Student: The target is a bacterial cytidine deaminase, with this sequence: MSLSQAEQQKLLDAARLAAKHAYAPYSKLPQGAALLTDSGEIFTGASAEFATYGGSISADIAALVNAMNAGKRKFKALCVQPFSYPSGVARQFFAEFGIALTVVAPLDATSENSQDDASKYRTIALKSLLPEHFGPANLEAADK

The starting design is a 64-residue minibinder: SIRERIREYYRDSEEAFEQFLVLYRLVRRMEPGVSVLEAIRRAAWAFRDRYGEGDPEEVLRFFS

Backbone model:
Amino acid sequence: MSLSQAEQQKLLDAARLAAKHAYAPYSKLPQGAALLTDSGEIFTGASAEFATYGGSISADIAALVNAMNAGKRKFKALCVQPFSYPSGVARQFFAEFGIALTVVAPLDATSENSQDDASKYRTIALKSLLPEHFGPANLEAADK
Amino acid sequence: SIRERIREYYRDSEEAFEQFLVLYRLVRRMEPGVSVLEAIRRAAWAFRDRYGEGDPEEVLRFFS
Repeated sequence: MSLSQAEQQKLLDAARLAAKHAYAPYSKLPQGAALLTDSGEIFTGASAEFATYGGSISADIAALVNAMNAGKRKFKALCVQPFSYPSGVARQFFAEFGIALTVVAPLDATSENSQDDASKYRTIALKSLLPEHFGPANLEAADK
Repeated sequence: SIRERIREYYRDSEEAFEQFLVLYRLVRRMEPGVSVLEAIRRAAWAFRDRYGEGDPEEVLRFFS
């Protein structure tokens, strides 16, 4: 099912609100995430940065764990605000629950990150961020 | 340019280049008055914390 504009705006708003609870003293770039379940619930998370190597928790993973702790296992969409690409670990975690997961992303992440206008966002499938066929075609895309 | 310097540091990975550039630009937009070097430092911490790799000190040495 495609994500409606109303759902997209709700996710943007929820992720932005969640970012206010982030702990980001080193980067000073607090991030939040909103995760929409198939049943229409939204779970949020906020990034937590720690100086200890390997100890930080990204907002999207925090949102996933919150949803799972509430017994949820079926997800429709993920939004991180401000946007940055999910890590390889995060992509694999979400892939456990389906690679068709919709990711809300800006039209051009390198040029339009700071815009709050929902019309400047689009959806991409999680599978497009995974090397789902793990073959020469993936390497050809990287080679350009 | 700073974009070119970032590409040079991450020349072996288009994905890492784009990931870092996104973070760098977010820092610059959120606090326009910070120096380029300070924005690099903050982006390096965000990159480490989000992607679980890299060393902010090593990144800073390249851009210093």

Where do they meet?

Tutor: Mostly on the target's loops. The binder's second helix lies against target L29, P30, P82, S84, Y85, A109 and T110. Its third helix meets target Y26 to K28, E49, A51, S56, D60, S84, Y85 and S87. All structures here are computed, so every effect on binding is a prediction rather than a measurement.

Student: Each variant is compared with the best so far, the working design. Does L26I weaken binding?

Tutor: No, predicted binding looks unaffected. On the binder's second helix, isoleucine rests against target L29 and P82 just as leucine does, so the two hydrophobic shapes seem interchangeable here. The working design keeps leucine.

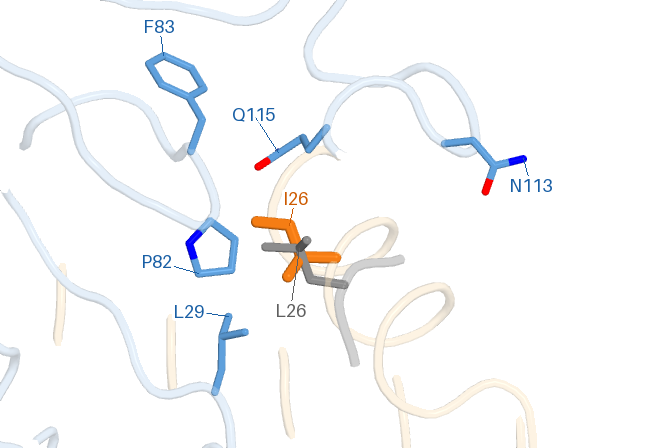
L26I beside target L29 and P82, with the old side chain gray, the new one orange and target residues blue. Throughout, dashed lines are the polar contacts of just the one model drawn; the description keeps to bonds found in a majority of the models.

Student: What happens to binding in the R48Q variant?

Tutor: It likely stays put. Arginine, on the binder's third helix, hydrogen-bonds to the backbone of target A51, while glutamine finds no lasting partner. Nearby, binder R50 loses its salt bridge to target D60 but gains a bond to the target L29 backbone. The losses may be minor or offset, and R48 stays.

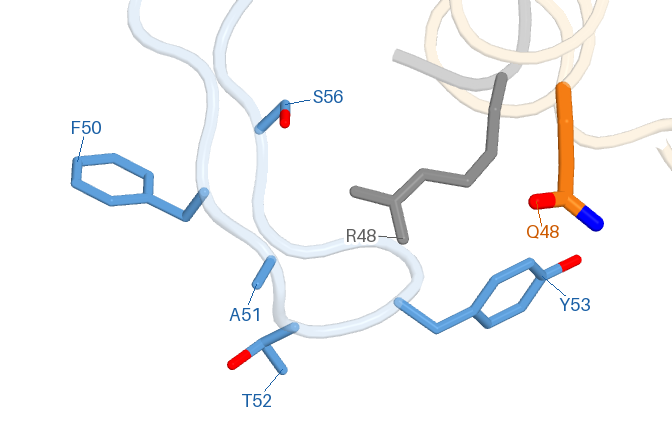
R48Q with target A51, T52 and Y53.

Student: Is the D49N variant a stronger binder?

Tutor: Yes, it is predicted to be stronger. The aspartate on the binder's third helix hydrogen-bonds to target S56, but holds its negative charge close to that of target E49. Asparagine is similar in size, neutral and able to donate hydrogen bonds. It keeps the S56 bond and adds one to E49, probably turning a repulsion into an attraction. D49N joins the working design.

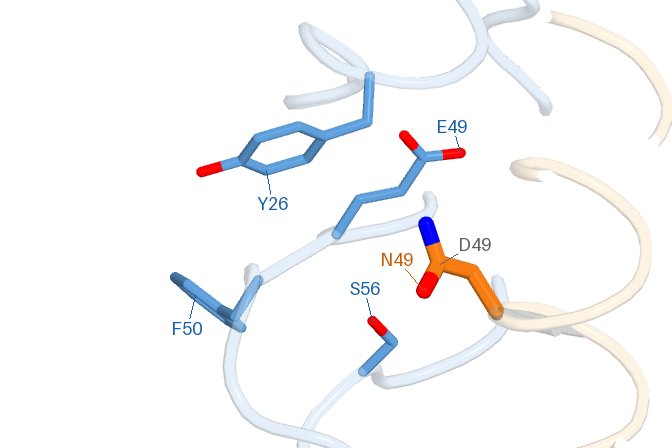
D49N with target E49 and S56.

Student: How would you classify the effect of E53S on affinity: enhancing, neutral or detrimental?

Tutor: Neutral, as modelled. Binder E53 sits in a loop and only grazes target Y53, and serine makes no consistent contact. There seems to be little to lose, and the swap is set aside.

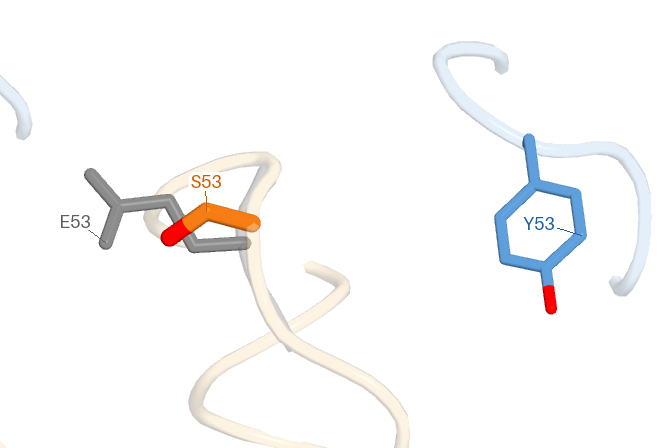
E53S near target Y53.

Student: Does L26H weaken binding?

Tutor: No, it is expected to strengthen it. Histidine keeps leucine's contacts with target L29, P82 and Q115, adds contact with F83, and hydrogen-bonds to the F83 backbone. Binder R29 loses a salt bridge to target D116, yet the variant comes out ahead. The likely advantage is a ring that both packs and offers a polar nitrogen, which leucine and isoleucine lack. L26H is carried forward.

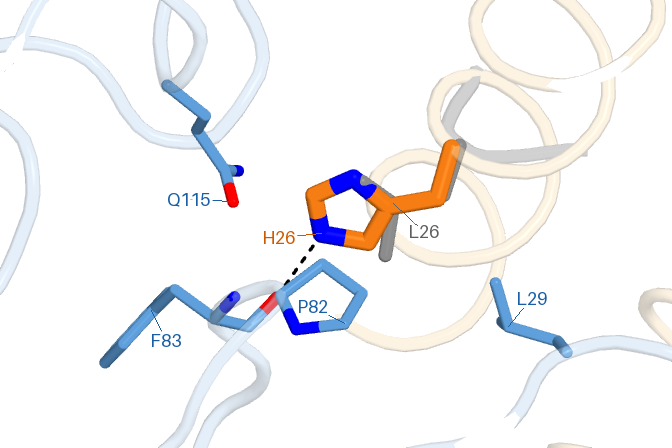
L26H among target L29, P82, F83 and Q115.

Student: What happens to binding with R50Q?

Tutor: It likely changes little. Arginine, on the binder's third helix, forms a salt bridge with target D60 and hydrogen-bonds to target S84 and Y85. Glutamine gives up the bridge but still bonds to S84 and the Y85 backbone, which suggests that the charge is dispensable while those bonds remain. The working design retains R50.

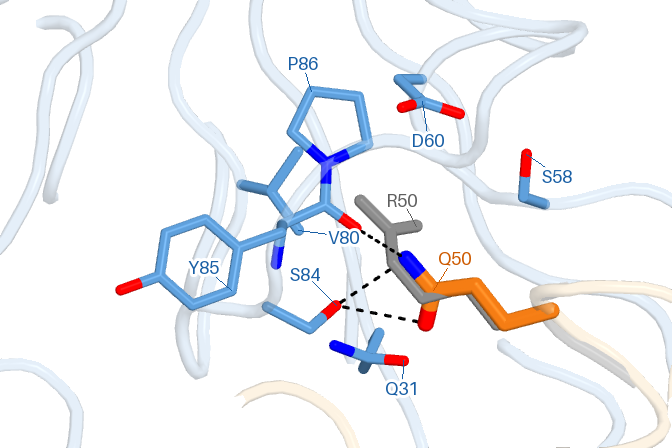
R50Q with target D60, S84 and Y85.

Student: Is the Y51W variant a stronger binder?

Tutor: No, it is predicted to be weaker. Binder Y51, on the third helix, hydrogen-bonds to the backbone of target Y85 and leans on S87. Tryptophan loses the bond and only brushes S87, perhaps because its larger ring fits poorly. New contacts from binder Q19 and W45 apparently fall short of compensating, so tyrosine stays.

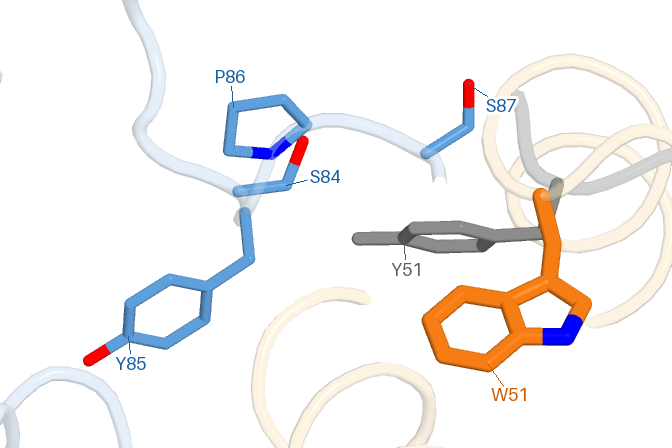
Y51W beside target Y85 and S87.

Student: Is N49L enhancing, neutral or detrimental?

Tutor: Detrimental, in the prediction. Leucine touches target E49 and S56 and also reaches target Y26, but it cannot make asparagine's hydrogen bonds. Binder R48 also loses its bond to target A51, and binder R50 its bridge to target D60. Removing the original negative charge is evidently only part of the story, since this spot seems to want a hydrogen-bonding partner. N49 remains.

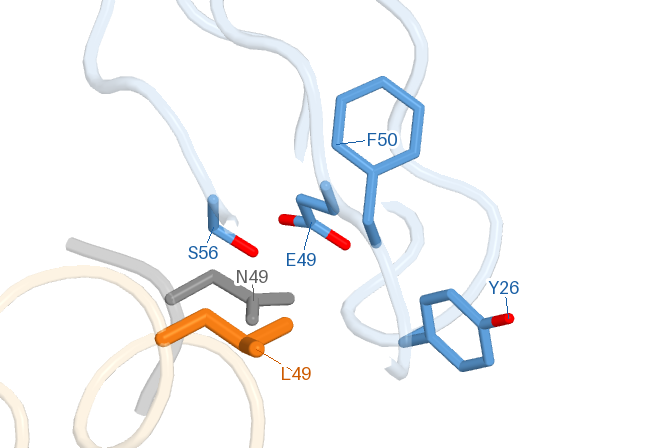
N49L with target Y26, E49 and S56.

Student: Does R42Y weaken binding?

Tutor: Yes, the model says it does. Arginine, on the binder's third helix, lies against target S27 and K28, close to the lysine's positive charge. Tyrosine touches both residues and removes the like-charge pairing, while binder E31 gains contact with K28. The contacts don't explain the loss, and the swap is dropped.

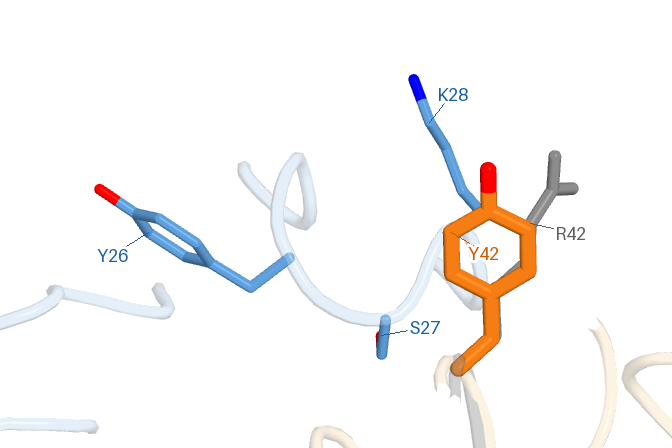
R42Y against target S27 and K28.

Student: What happens to binding in the Y51F variant?

Tutor: It likely goes down. Phenylalanine still rests on target S87, but the hydrogen bond to the target Y85 backbone disappears. The swap removes only the hydroxyl, and tryptophan loses the same bond, so that group is probably what makes tyrosine suit this spot. Y51 is kept.

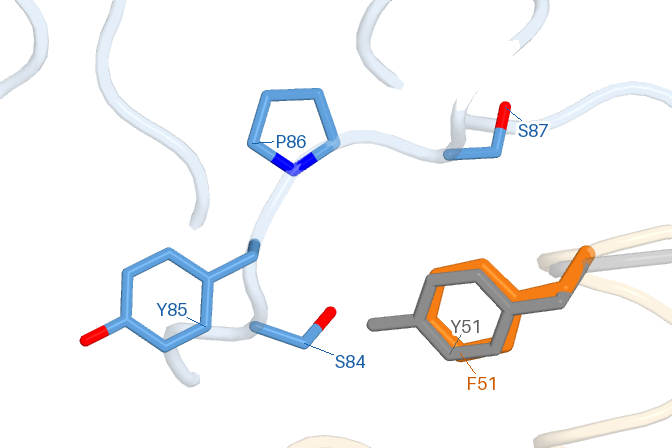
Y51F next to target Y85 and S87.

Student: Does R42S make a stronger binder?

Tutor: No, a weaker one is expected. Serine touches target S27 and hydrogen-bonds to its backbone, but no longer reaches target K28. Lost packing could contribute, though tyrosine keeps that packing and also falls behind, so it cannot be the whole explanation. Arginine stays.

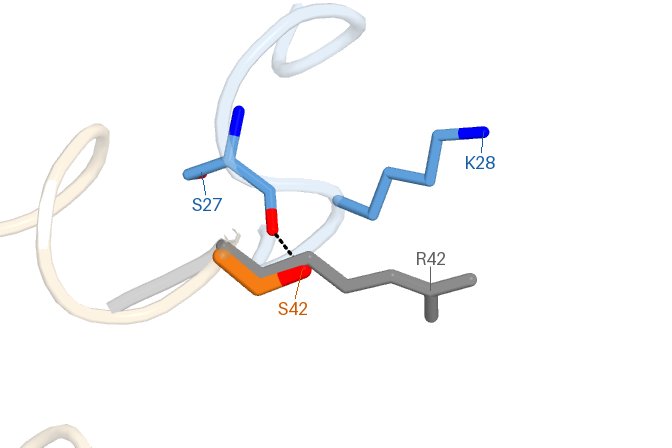
R42S with target S27 and K28.

Student: How would you classify E18N?

Tutor: Neutral, by prediction. Glutamate, on the binder's second helix, skims target Y85 and T110. Asparagine settles against T110 without adding a hydrogen bond, apparently too small a change to matter. The working design keeps E18.

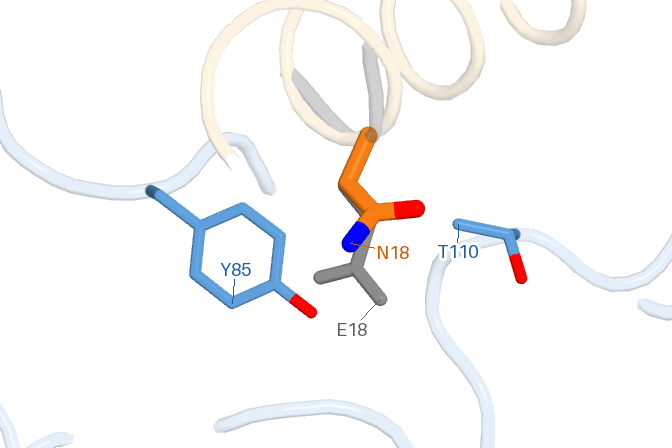
E18N near target Y85 and T110.

Student: Does R50G weaken binding?

Tutor: Yes, predicted binding falls. With no side chain, glycine loses the bridge to target D60 and the bonds to target S84 and Y85. Binder Y51 also loses its bond to the Y85 backbone, although binder Q19 gains one. Since glutamine is tolerated, the likely need is a polar side chain that reaches this loop. Glycine may also loosen the helix. R50 stays.

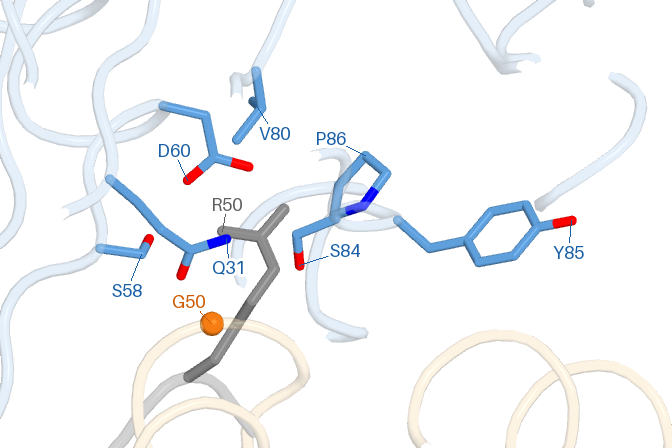
R50G with target D60, S84, Y85 and P86.

Student: What happens to binding with V22I?

Tutor: It likely goes up. In the working design, this valine on the binder's second helix contacts target S84, A109 and T110. Isoleucine keeps A109 and T110 and trades S84 for Y85. Its extra carbon plausibly fills the space beside the tyrosine while preserving valine's branching near the backbone. V22I enters the working design.

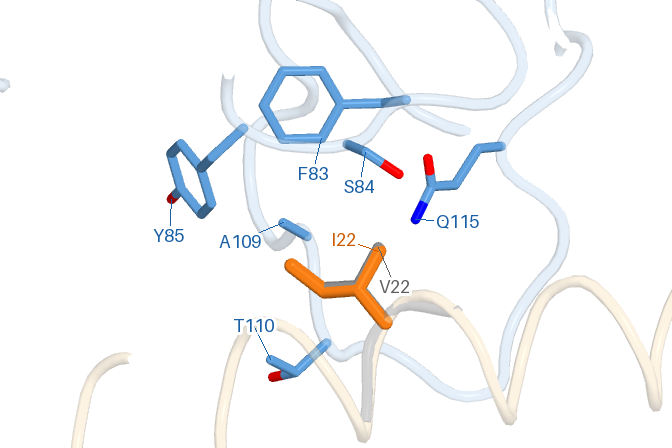
V22I among target S84, Y85, A109 and T110.

Student: Is the R42D variant a stronger binder?

Tutor: No, it comes out weaker in the prediction. Aspartate keeps contact with target S27 and replaces the like-charge pairing with a salt bridge to target K28, which looks attractive on paper. Farther away, binder H26 and R29 gain bonds to target E112, while binder R25 loses contact with E112 and binder M30 with target L29. The binder may be sitting differently, but the contacts offer no clear reason why arginine outperforms tyrosine, serine and aspartate alike. It is retained.

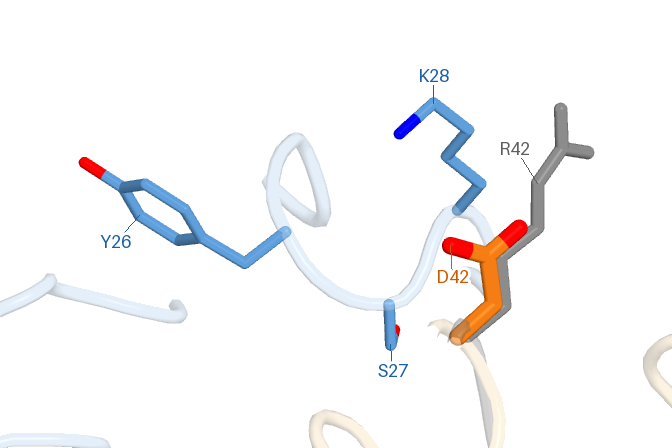
R42D beside target S27 and K28.

Student: Is I22L enhancing, neutral or detrimental?

Tutor: Detrimental to computed affinity. Leucine keeps target A109 and picks up F83, but loses Y85 and T110. It has the same atoms as isoleucine and branches farther from the backbone, so shape is the probable cause. I22 stays.

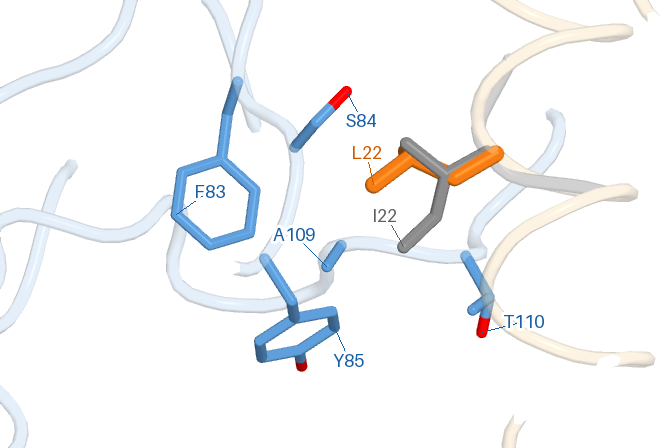
I22L with target F83, Y85, A109 and T110.

Student: Does Q19F weaken binding?

Tutor: Yes, it is predicted to. In the working design, this glutamine on the binder's second helix makes only glancing contact with target R91. Phenylalanine lies against target Y85, yet the added aromatic contact brings no benefit, and the contacts leave the decline unexplained. Q19 is kept.

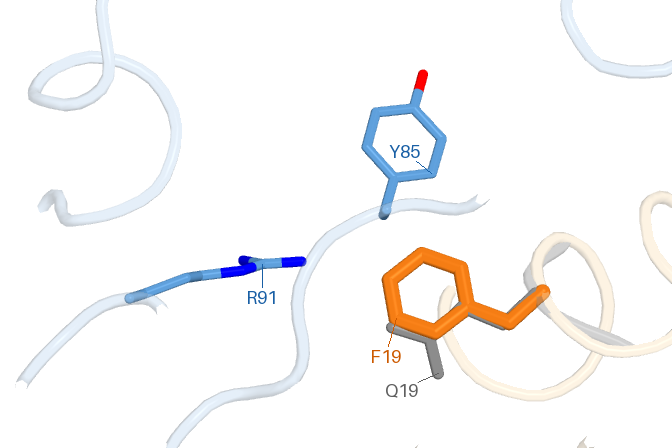
Q19F near target Y85 and R91.

Student: What happens to binding in the R41F variant?

Tutor: It likely holds steady. Arginine, on the binder's third helix, sits near the like charge of target K28, and phenylalanine has no persistent contact with the target. That repulsion seems to cost little, and the working design is unchanged.

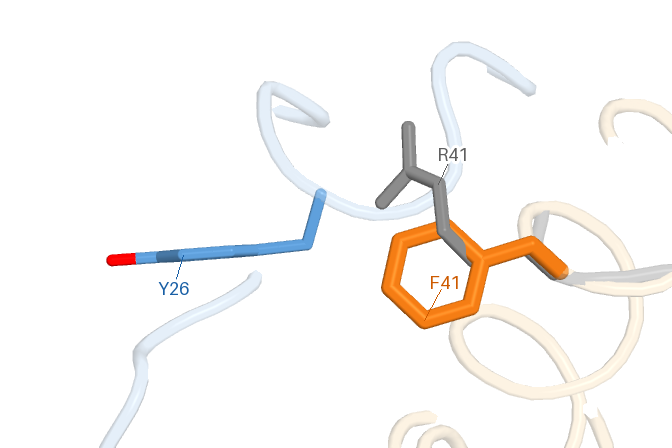
R41F near target Y26.

Student: Is the V27I variant a stronger binder?

Tutor: No, it is expected to bind about as well. Valine, on the binder's second helix, only just reaches target L29. Isoleucine makes fuller contact, and binder R29 gains a contact with target N113, but these additions appear too minor to count. Valine stays.

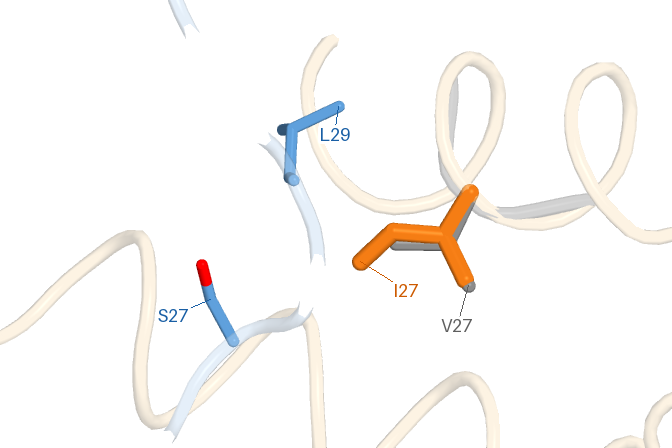
V27I beside target S27 and L29.

Student: Which design is best overall?

Tutor: The one carrying V22I+L26H+D49N. Its modelled interface is confident, and it is predicted to bind far better than the start: SIRERIREYYRDSEEAFEQFLILYRHVRRMEPGVSVLEAIRRAAWAFRNRYGEGDPEEVLRFFS

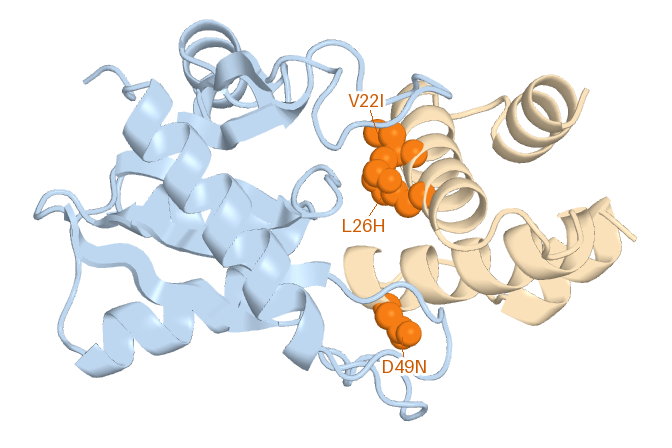
The final complex, with the target pale blue, the binder pale orange and side chains that differ from the start as orange spheres.

Student: So what does this target want from a binder?

Tutor: The predictions favor close fit and hydrogen bonds to its loops. On the binder's second helix, position 22 does best with isoleucine, nestled against target Y85, A109 and T110. Position 26 does best with histidine, which packs on target L29 and P82 while bonding to the F83 backbone.

On the third helix, they favor neutral, polar asparagine at 49, facing target E49 and S56. Position 50 takes arginine or glutamine to reach target S84 and Y85, and position 51 needs tyrosine's hydroxyl for the target Y85 backbone. Arginine is preferred at 42, for reasons that remain unclear. Binder positions 18, 27, 41, 48 and 53 tolerate the swaps tried, with no predicted gain.

The predictions argue against aspartate or leucine at binder position 49, glycine at 50, phenylalanine or tryptophan at 51, leucine at 22, phenylalanine at 19, and tyrosine, serine or aspartate at 42. An added salt bridge or hydrophobic contact is not enough by itself. The favored swaps keep most of the existing packing and add a well-placed hydrogen bond or a closer fit.